Designing a minibinder for a HicA family toxin

The starting design is an 88-residue minibinder with three helices. Its first and third helices lie against a leucine-rich, largely helical stretch at the beginning of the target, an addiction module toxin of the HicA family from Terrabacteria.

Target sequence: MLLTVVIQLNQLLKLSKLLYESISGKQLCKIVEQKGWVVRRITGSHHIYENPESEQILSIPVHRNQDLKIGTLKALMKIAQLSEEDLL

Starting design: SNRIRRELKRIHKSLERIKKGIENADDLAKAVRKAVRALDRLARRMMKLFAAIPDDDKSARKAVKEVIKLLEKNSKAAQDLLAKLEAQ

Computed backbone of the complex, before any changes:
Amino acid sequence: MLLTVVIQLNQLLKLSKLLYESISGKQLCKIVEQKGWVVRRITGSHHIYENPESEQILSIPVHRNQDLKIGTLKALMKIAQLSEEDLL
Amino acid sequence: SNRIRRELKRIHKSLERIKKGIENADDLAKAVRKAVRALDRLARRMMKLFAAIPDDDKSARKAVKEVIKLLEKNSKAAQDLLAKLEAQ
Repeated sequence: MLLTVVIQLNQLLKLSKLLYESISGKQLCKIVEQKGWVVRRITGSHHIYENPESEQILSIPVHRNQDLKIGTLKALMKIAQLSEEDLL
Repeated sequence: SNRIRRELKRIHKSLERIKKGIENADDLAKAVRKAVRALDRLARRMMKLFAAIPDDDKSARKAVKEVIKLLEKNSKAAQDLLAKLEAQ
């Protein structure tokens, strides 16, 4: 019971941190690959993804481990049809 | 967008304090009681934020709703623990 409370607090801490802090383009690439997106080419810093289930192109900027701007992350998530849960 | 990030950061900091309060507790029932009150306050704050998010910002609404759901779940777990600690 105390363990349950602590586990759920840790879930909240992880989720809230992901939501107010961004993730890197490198991390997002790994997530979208798990969702069926396939890298087709790399143009400069941008990794270009396609998915057979979507007619959209996903262009993810990758700069080492630098986090995406939160607005950029939100736009890419919308294209990739990702929820915040998918980032966990 | 900036308001949502500021509130999520505030929530994250509050959750860190709640977790430390439980981990460092001399009187566990007292710490859990404080945690219940704090979790309920955070849920109410996030509900106010949710009501202010435009209907067309579906990703932000989903994210904040998930945070609310987890806050309520954690408060319920803490309430159950508190009831057992007080029954001793």

All structures and outcomes here reflect a model's predictions of the interface, and none comes from an experiment. Each variant is compared with the parent, the best design so far. Changes always refer to the binder, and target residues are marked as such.

1. What happens with I18D, K19R and N74V? In helix 1, I18 packs against target L9 and K19 hydrogen-bonds to target N10. In helix 3, N74 contacts target Q8, L9 and L12. Prediction: The combination is predicted to impair binding severely, leaving no reliable pose. A charge beside a target leucine may be costly, but no single change can be blamed.

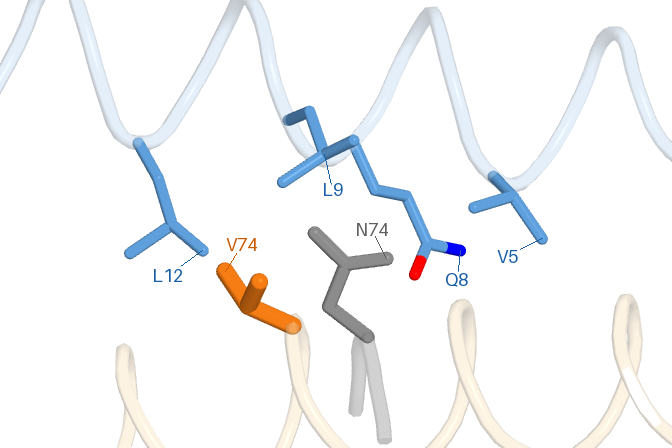
N74V overlaid on the parent's pose near target V5, Q8, L9 and L12, with the old side chain gray, the new one orange and target residues blue. Here and below, any dashes link polar atoms that lie close in one sampled model; the discussion ignores those that don't recur across predictions.

2. How does A60T fare in helix 3, where the alanine has no lasting target contact? Prediction: It is predicted to be neutral, and the parent stays. Threonine only grazes target K74, probably too lightly to matter.

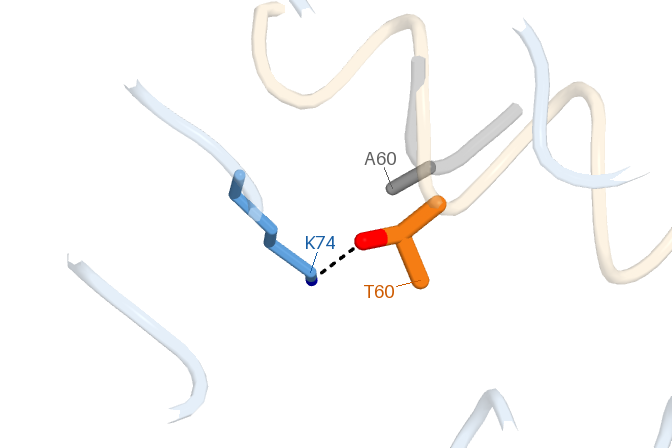
A60T near target K74.

3. In helix 1, L8 rests against target L19. What does L8P do? Prediction: This variant is expected to be a much weaker binder, with no dependable placement. Proline lacks the backbone NH needed for helical hydrogen bonding and probably distorts this contact helix.

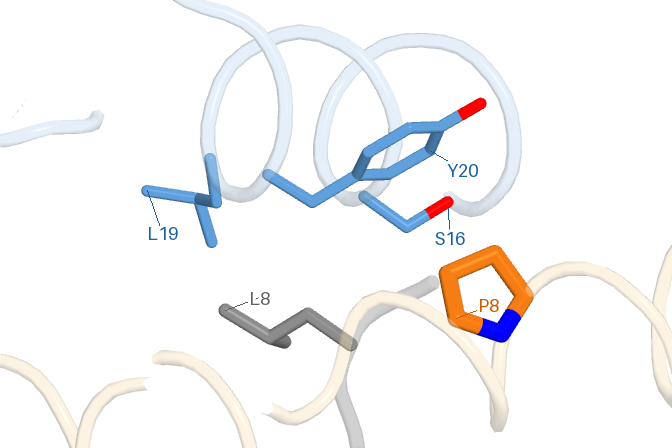
L8P overlaid on the parent's pose near target S16, L19 and Y20.

4. What follows from L39I and N74Y? L39 in helix 2 brushes target L9, while N74 meets target Q8, L9 and L12. Prediction: The pair is predicted to be highly damaging, and its pose is uncertain. Tyrosine may be too bulky here, though L39I could also contribute.

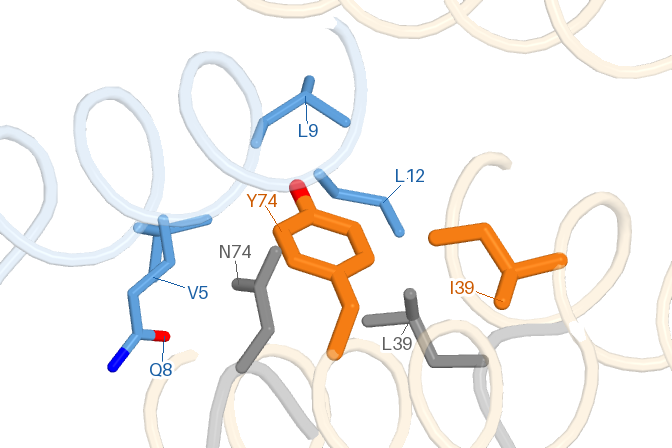
N74Y and L39I near target V5, Q8, L9 and L12.

5. What about V36I and S59T? V36 in helix 2 makes no regular target contact, and S59 in helix 3 skims target K74 and E84. Prediction: Together they are predicted to be deleterious. No convincing pose emerges, which such sparse contacts do not explain.

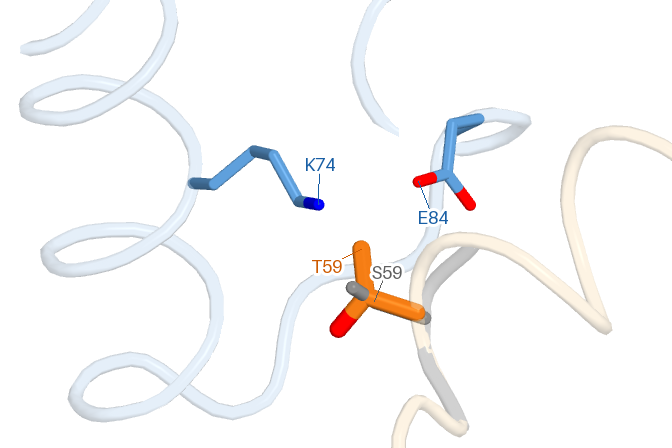
S59T overlaid on the parent's pose near target K74 and E84.

6. N74 packs against target Q8, L9 and L12 and makes a backbone hydrogen bond with that glutamine. What does N74L bring? Prediction: It is predicted to improve binding, and the variant becomes the parent. Leucine contacts target V5, Q8 and L9, while binder L15 and K19 also reach target L9. A nonpolar side chain plausibly suits this patch, and shape may matter too, given the earlier variants with valine and tyrosine.

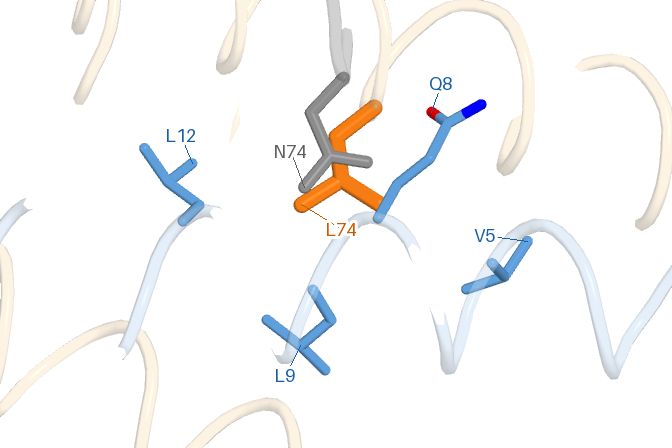
N74L near target V5, Q8, L9 and L12.

7. How do R5M and K13S fare in helix 1? R5 initially lies against target I70, and K13 has no consistent target partner. Prediction: They are predicted to impair binding greatly, and the pose becomes unreliable. Both remove a positive charge, but their effects cannot be separated.

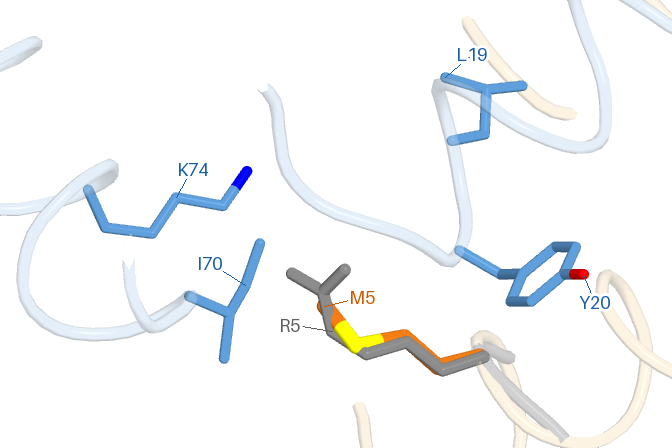
R5M overlaid on the parent's pose near target L19, Y20, I70 and K74.

8. What comes of K9I and H12M in helix 1? K9 leans on target Y20. H12 contacts target L13, K17 and Y20, hydrogen-bonding to target S16 and the L13 backbone. Prediction: The pair is predicted to be strongly deleterious, with no trustworthy pose. The new side chains may fit poorly around target Y20, but the cause is unresolved.

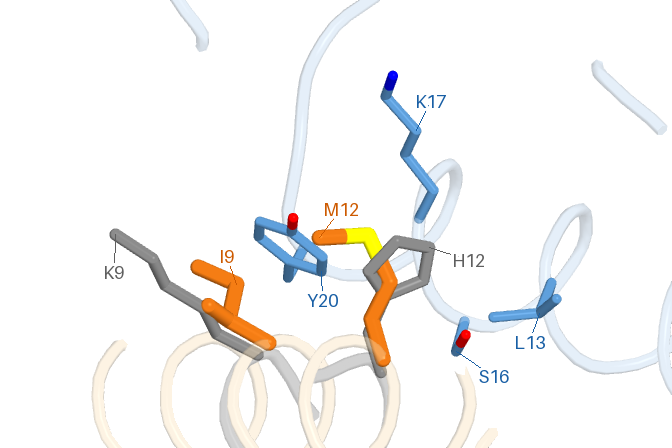
H12M and K9I overlaid on the parent's pose near target L13, S16, K17 and Y20.

9. What do K9Y and I11L do? K9 lies against target Y20, while nearby I11 has no stable target contact. Prediction: The variant is expected to be a stronger binder and takes over as parent. Y9 contacts target Y20 and L88, L11 grazes target S16, and binder R5 hydrogen-bonds to the backbone of target L87. The broad ring may help bridge these two parts of the target.

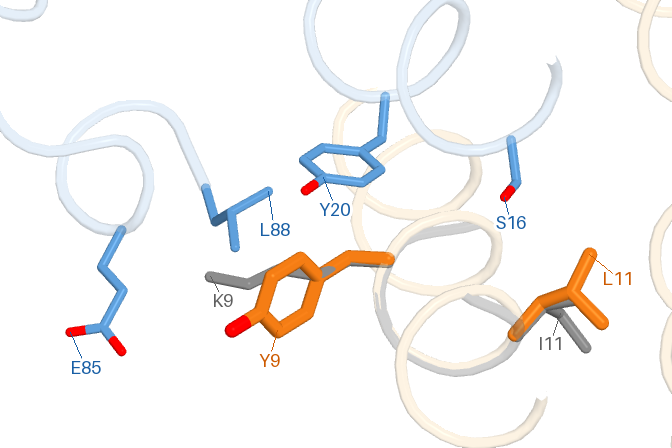
K9Y and I11L near target S16, Y20, E85 and L88, with the old binder overlaid on the new pose.

10. How do N2R and H12L fare? N2, at the start of helix 1, lacks a regular target partner, while H12 retains its packing and its hydrogen bonds to target L13 and S16. Prediction: The pair is predicted to be beneficial and is carried forward. Binder L12 contacts target K17, and R2 brushes target Q34. Binder L11 settles against target S16, and binder K13 forms a salt bridge with target E84. The histidine's hydrogen bonds thus appear dispensable.

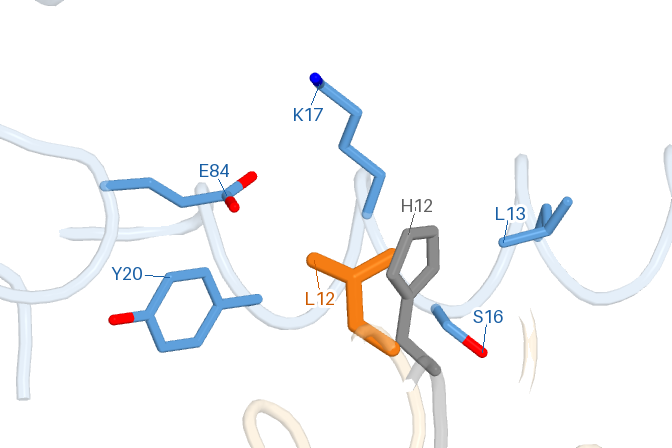
H12L near target L13, S16, K17, Y20 and E84.

11. What results from L8M and K84R? L8 now contacts target L19 and Y20, and K84 in helix 3 rests on target M1. Prediction: They are predicted to impair binding. Both new residues keep those partners and binder R2 gains target L88, but binder R5 loses its packing and backbone hydrogen bond with target Y20. That loss may explain the setback.

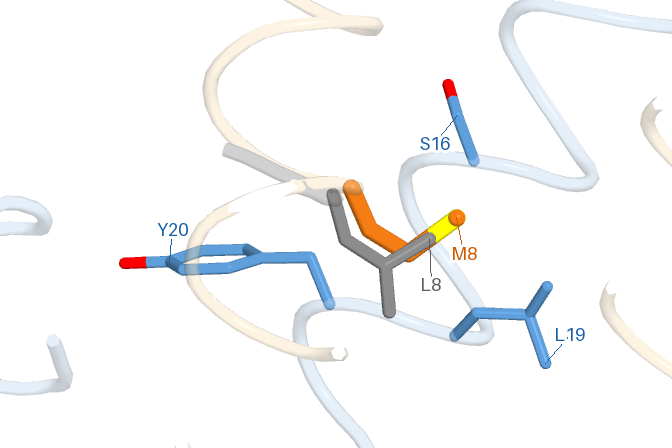
L8M near target S16, L19 and Y20.

12. What is the effect of I18F and A77Y? I18 lightly touches target L9, and A77 in helix 3 skims target T4, V5 and Q8. Prediction: The pair is predicted to be tolerated, without displacing the parent. F18 packs against target L9, and Y77 against target T4 and Q8. Losses elsewhere, including binder L11's contact with target S16, may cancel these gains.

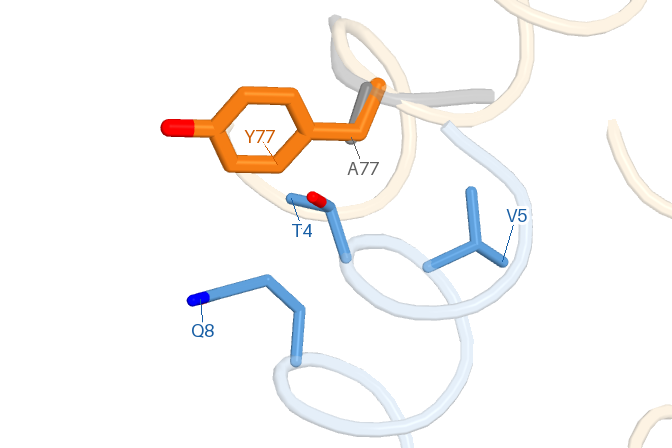
A77Y near target T4, V5 and Q8.

13. What about L8W, I22L and A77S? L8 contacts target L19 and Y20, I22 in helix 1 grazes target L2 and V5, and A77 brushes target T4, V5 and Q8. Prediction: The trio is predicted to be advantageous and forms the new parent. W8 keeps both partners, L22 skims target V5 and L9, and S77 hydrogen-bonds to target Q8. The larger ring or the new bond may outweigh helix 3's lost contacts with target L15 and L19.

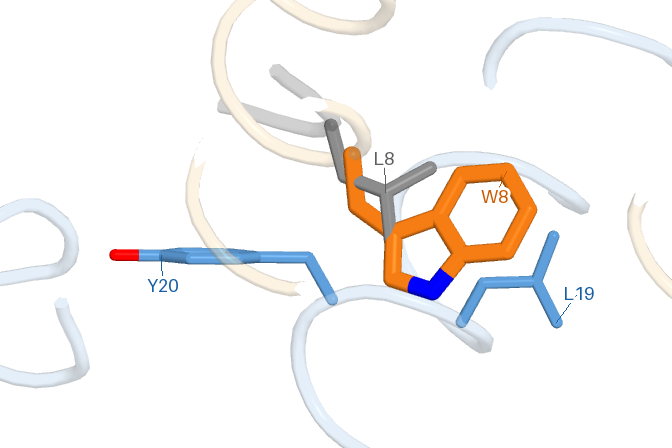
L8W near target L19 and Y20.

14. How do L39E and K84L fare? L39 now has no lasting target contact, while K84 lies against target M1. Prediction: The variant is expected to be a far weaker binder and has no credible pose. Glutamate might disturb packing among the binder's helices, although K84L cannot be ruled out.

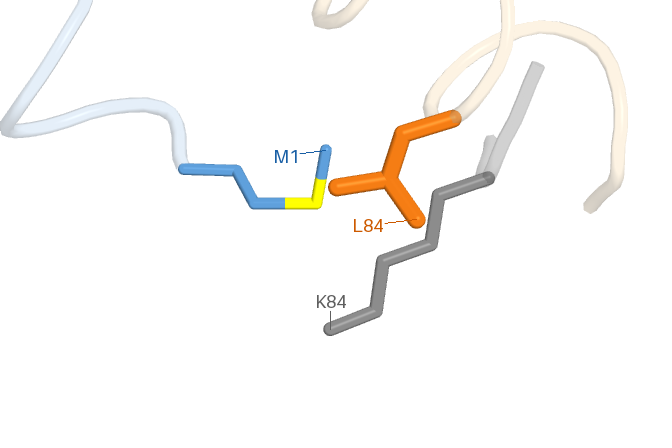
K84L overlaid on the parent's pose near target M1.

15. What do R10L and E16R do in helix 1? R10 has no consistent target partner, and E16 grazes target L13 and K17. Prediction: They are predicted to improve binding, and both are kept. Binder L10 makes no steady contact either, while R16 takes over from binder K13 in the salt bridge to target E84. This pairing may compensate for R16's closeness to the positive target K17.

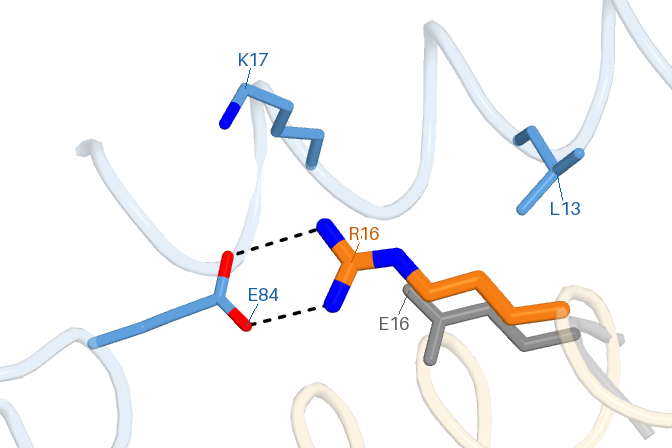
E16R near target L13, K17 and E84.

16. Binder L15 in helix 1 nestles against target L9, L12 and L13. What does L15I do? Prediction: It is predicted to be neutral, so the parent stands. Isoleucine keeps all three partners, although binder K19 loses target L13. Either nonpolar shape seems to fit.

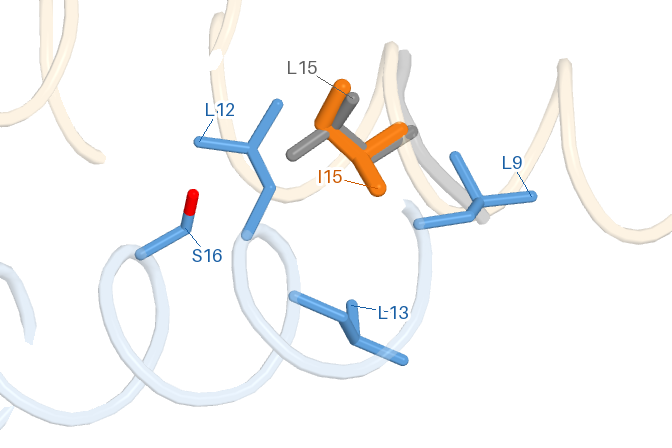
L15I near target L9, L12, L13 and S16.

17. What follows from Y9K and S77N? Y9 contacts target Y20, E84, E85 and L88, and S77 hydrogen-bonds to target Q8. Prediction: The pair is predicted to be very damaging. N77 preserves the hydrogen bond, but K9 retains only target Y20. Binder R16 loses its salt bridge, and binder L81 loses target V5. Removing the ring is a plausible cause, though it is not tested alone.

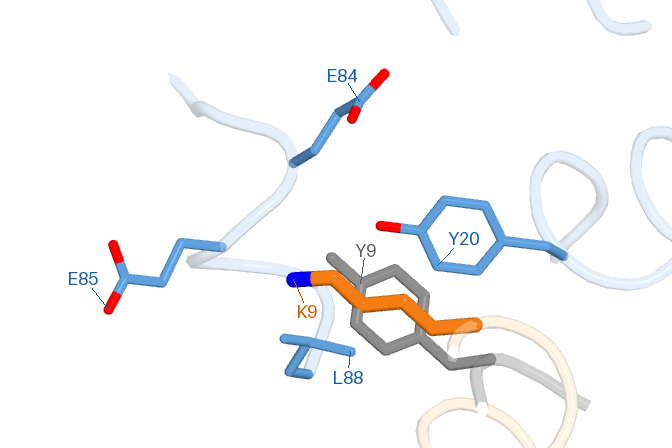
Y9K near target Y20, E84, E85 and L88.

The best design overall is variant 15, which carries N2R, L8W, K9Y, R10L, I11L, H12L, E16R, I22L, N74L and A77S. It is expected to be a much stronger binder than the starting design, and its interface is predicted with confidence.

Final design: SRRIRREWYLLLKSLRRIKKGLENADDLAKAVRKAVRALDRLARRMMKLFAAIPDDDKSARKAVKEVIKLLEKLSKSAQDLLAKLEAQ

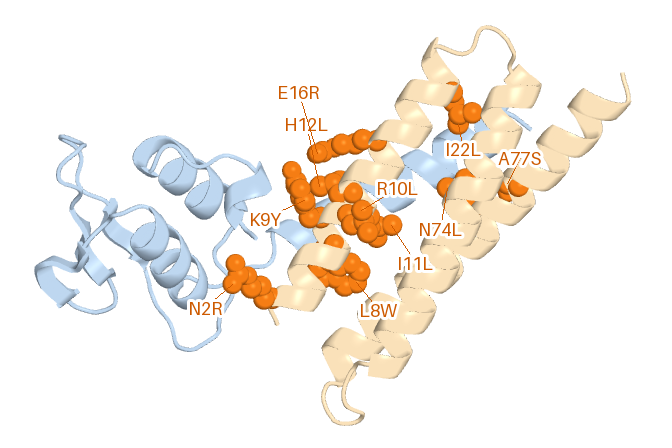
The final complex, with the target pale blue, the binder pale orange and side chains that differ from the start as orange spheres.

The predictions favor nonpolar side chains along the target's leucine-rich face. Binder position 15 takes leucine or isoleucine against target L9, L12 and L13, supported by binder L70, L71, L74 and L81. Leucine at 74 is the only gain traced to a single change. Around target Y20, they favor aromatic rings at binder positions 8 and 9, with leucines at 11 and 12 against target S16.

Polar contacts complete the modelled interface: binder R5 with the backbone of target Y20 and L87, R16 with target E84, K19 with target N10, and S77 with target Q8. The predictions argue against proline at binder position 8. Less certainly, since these changes come in combinations, they discourage acidic residues at 18 or 39, valine or tyrosine at 74, and replacing binder R5, Y9 or K84.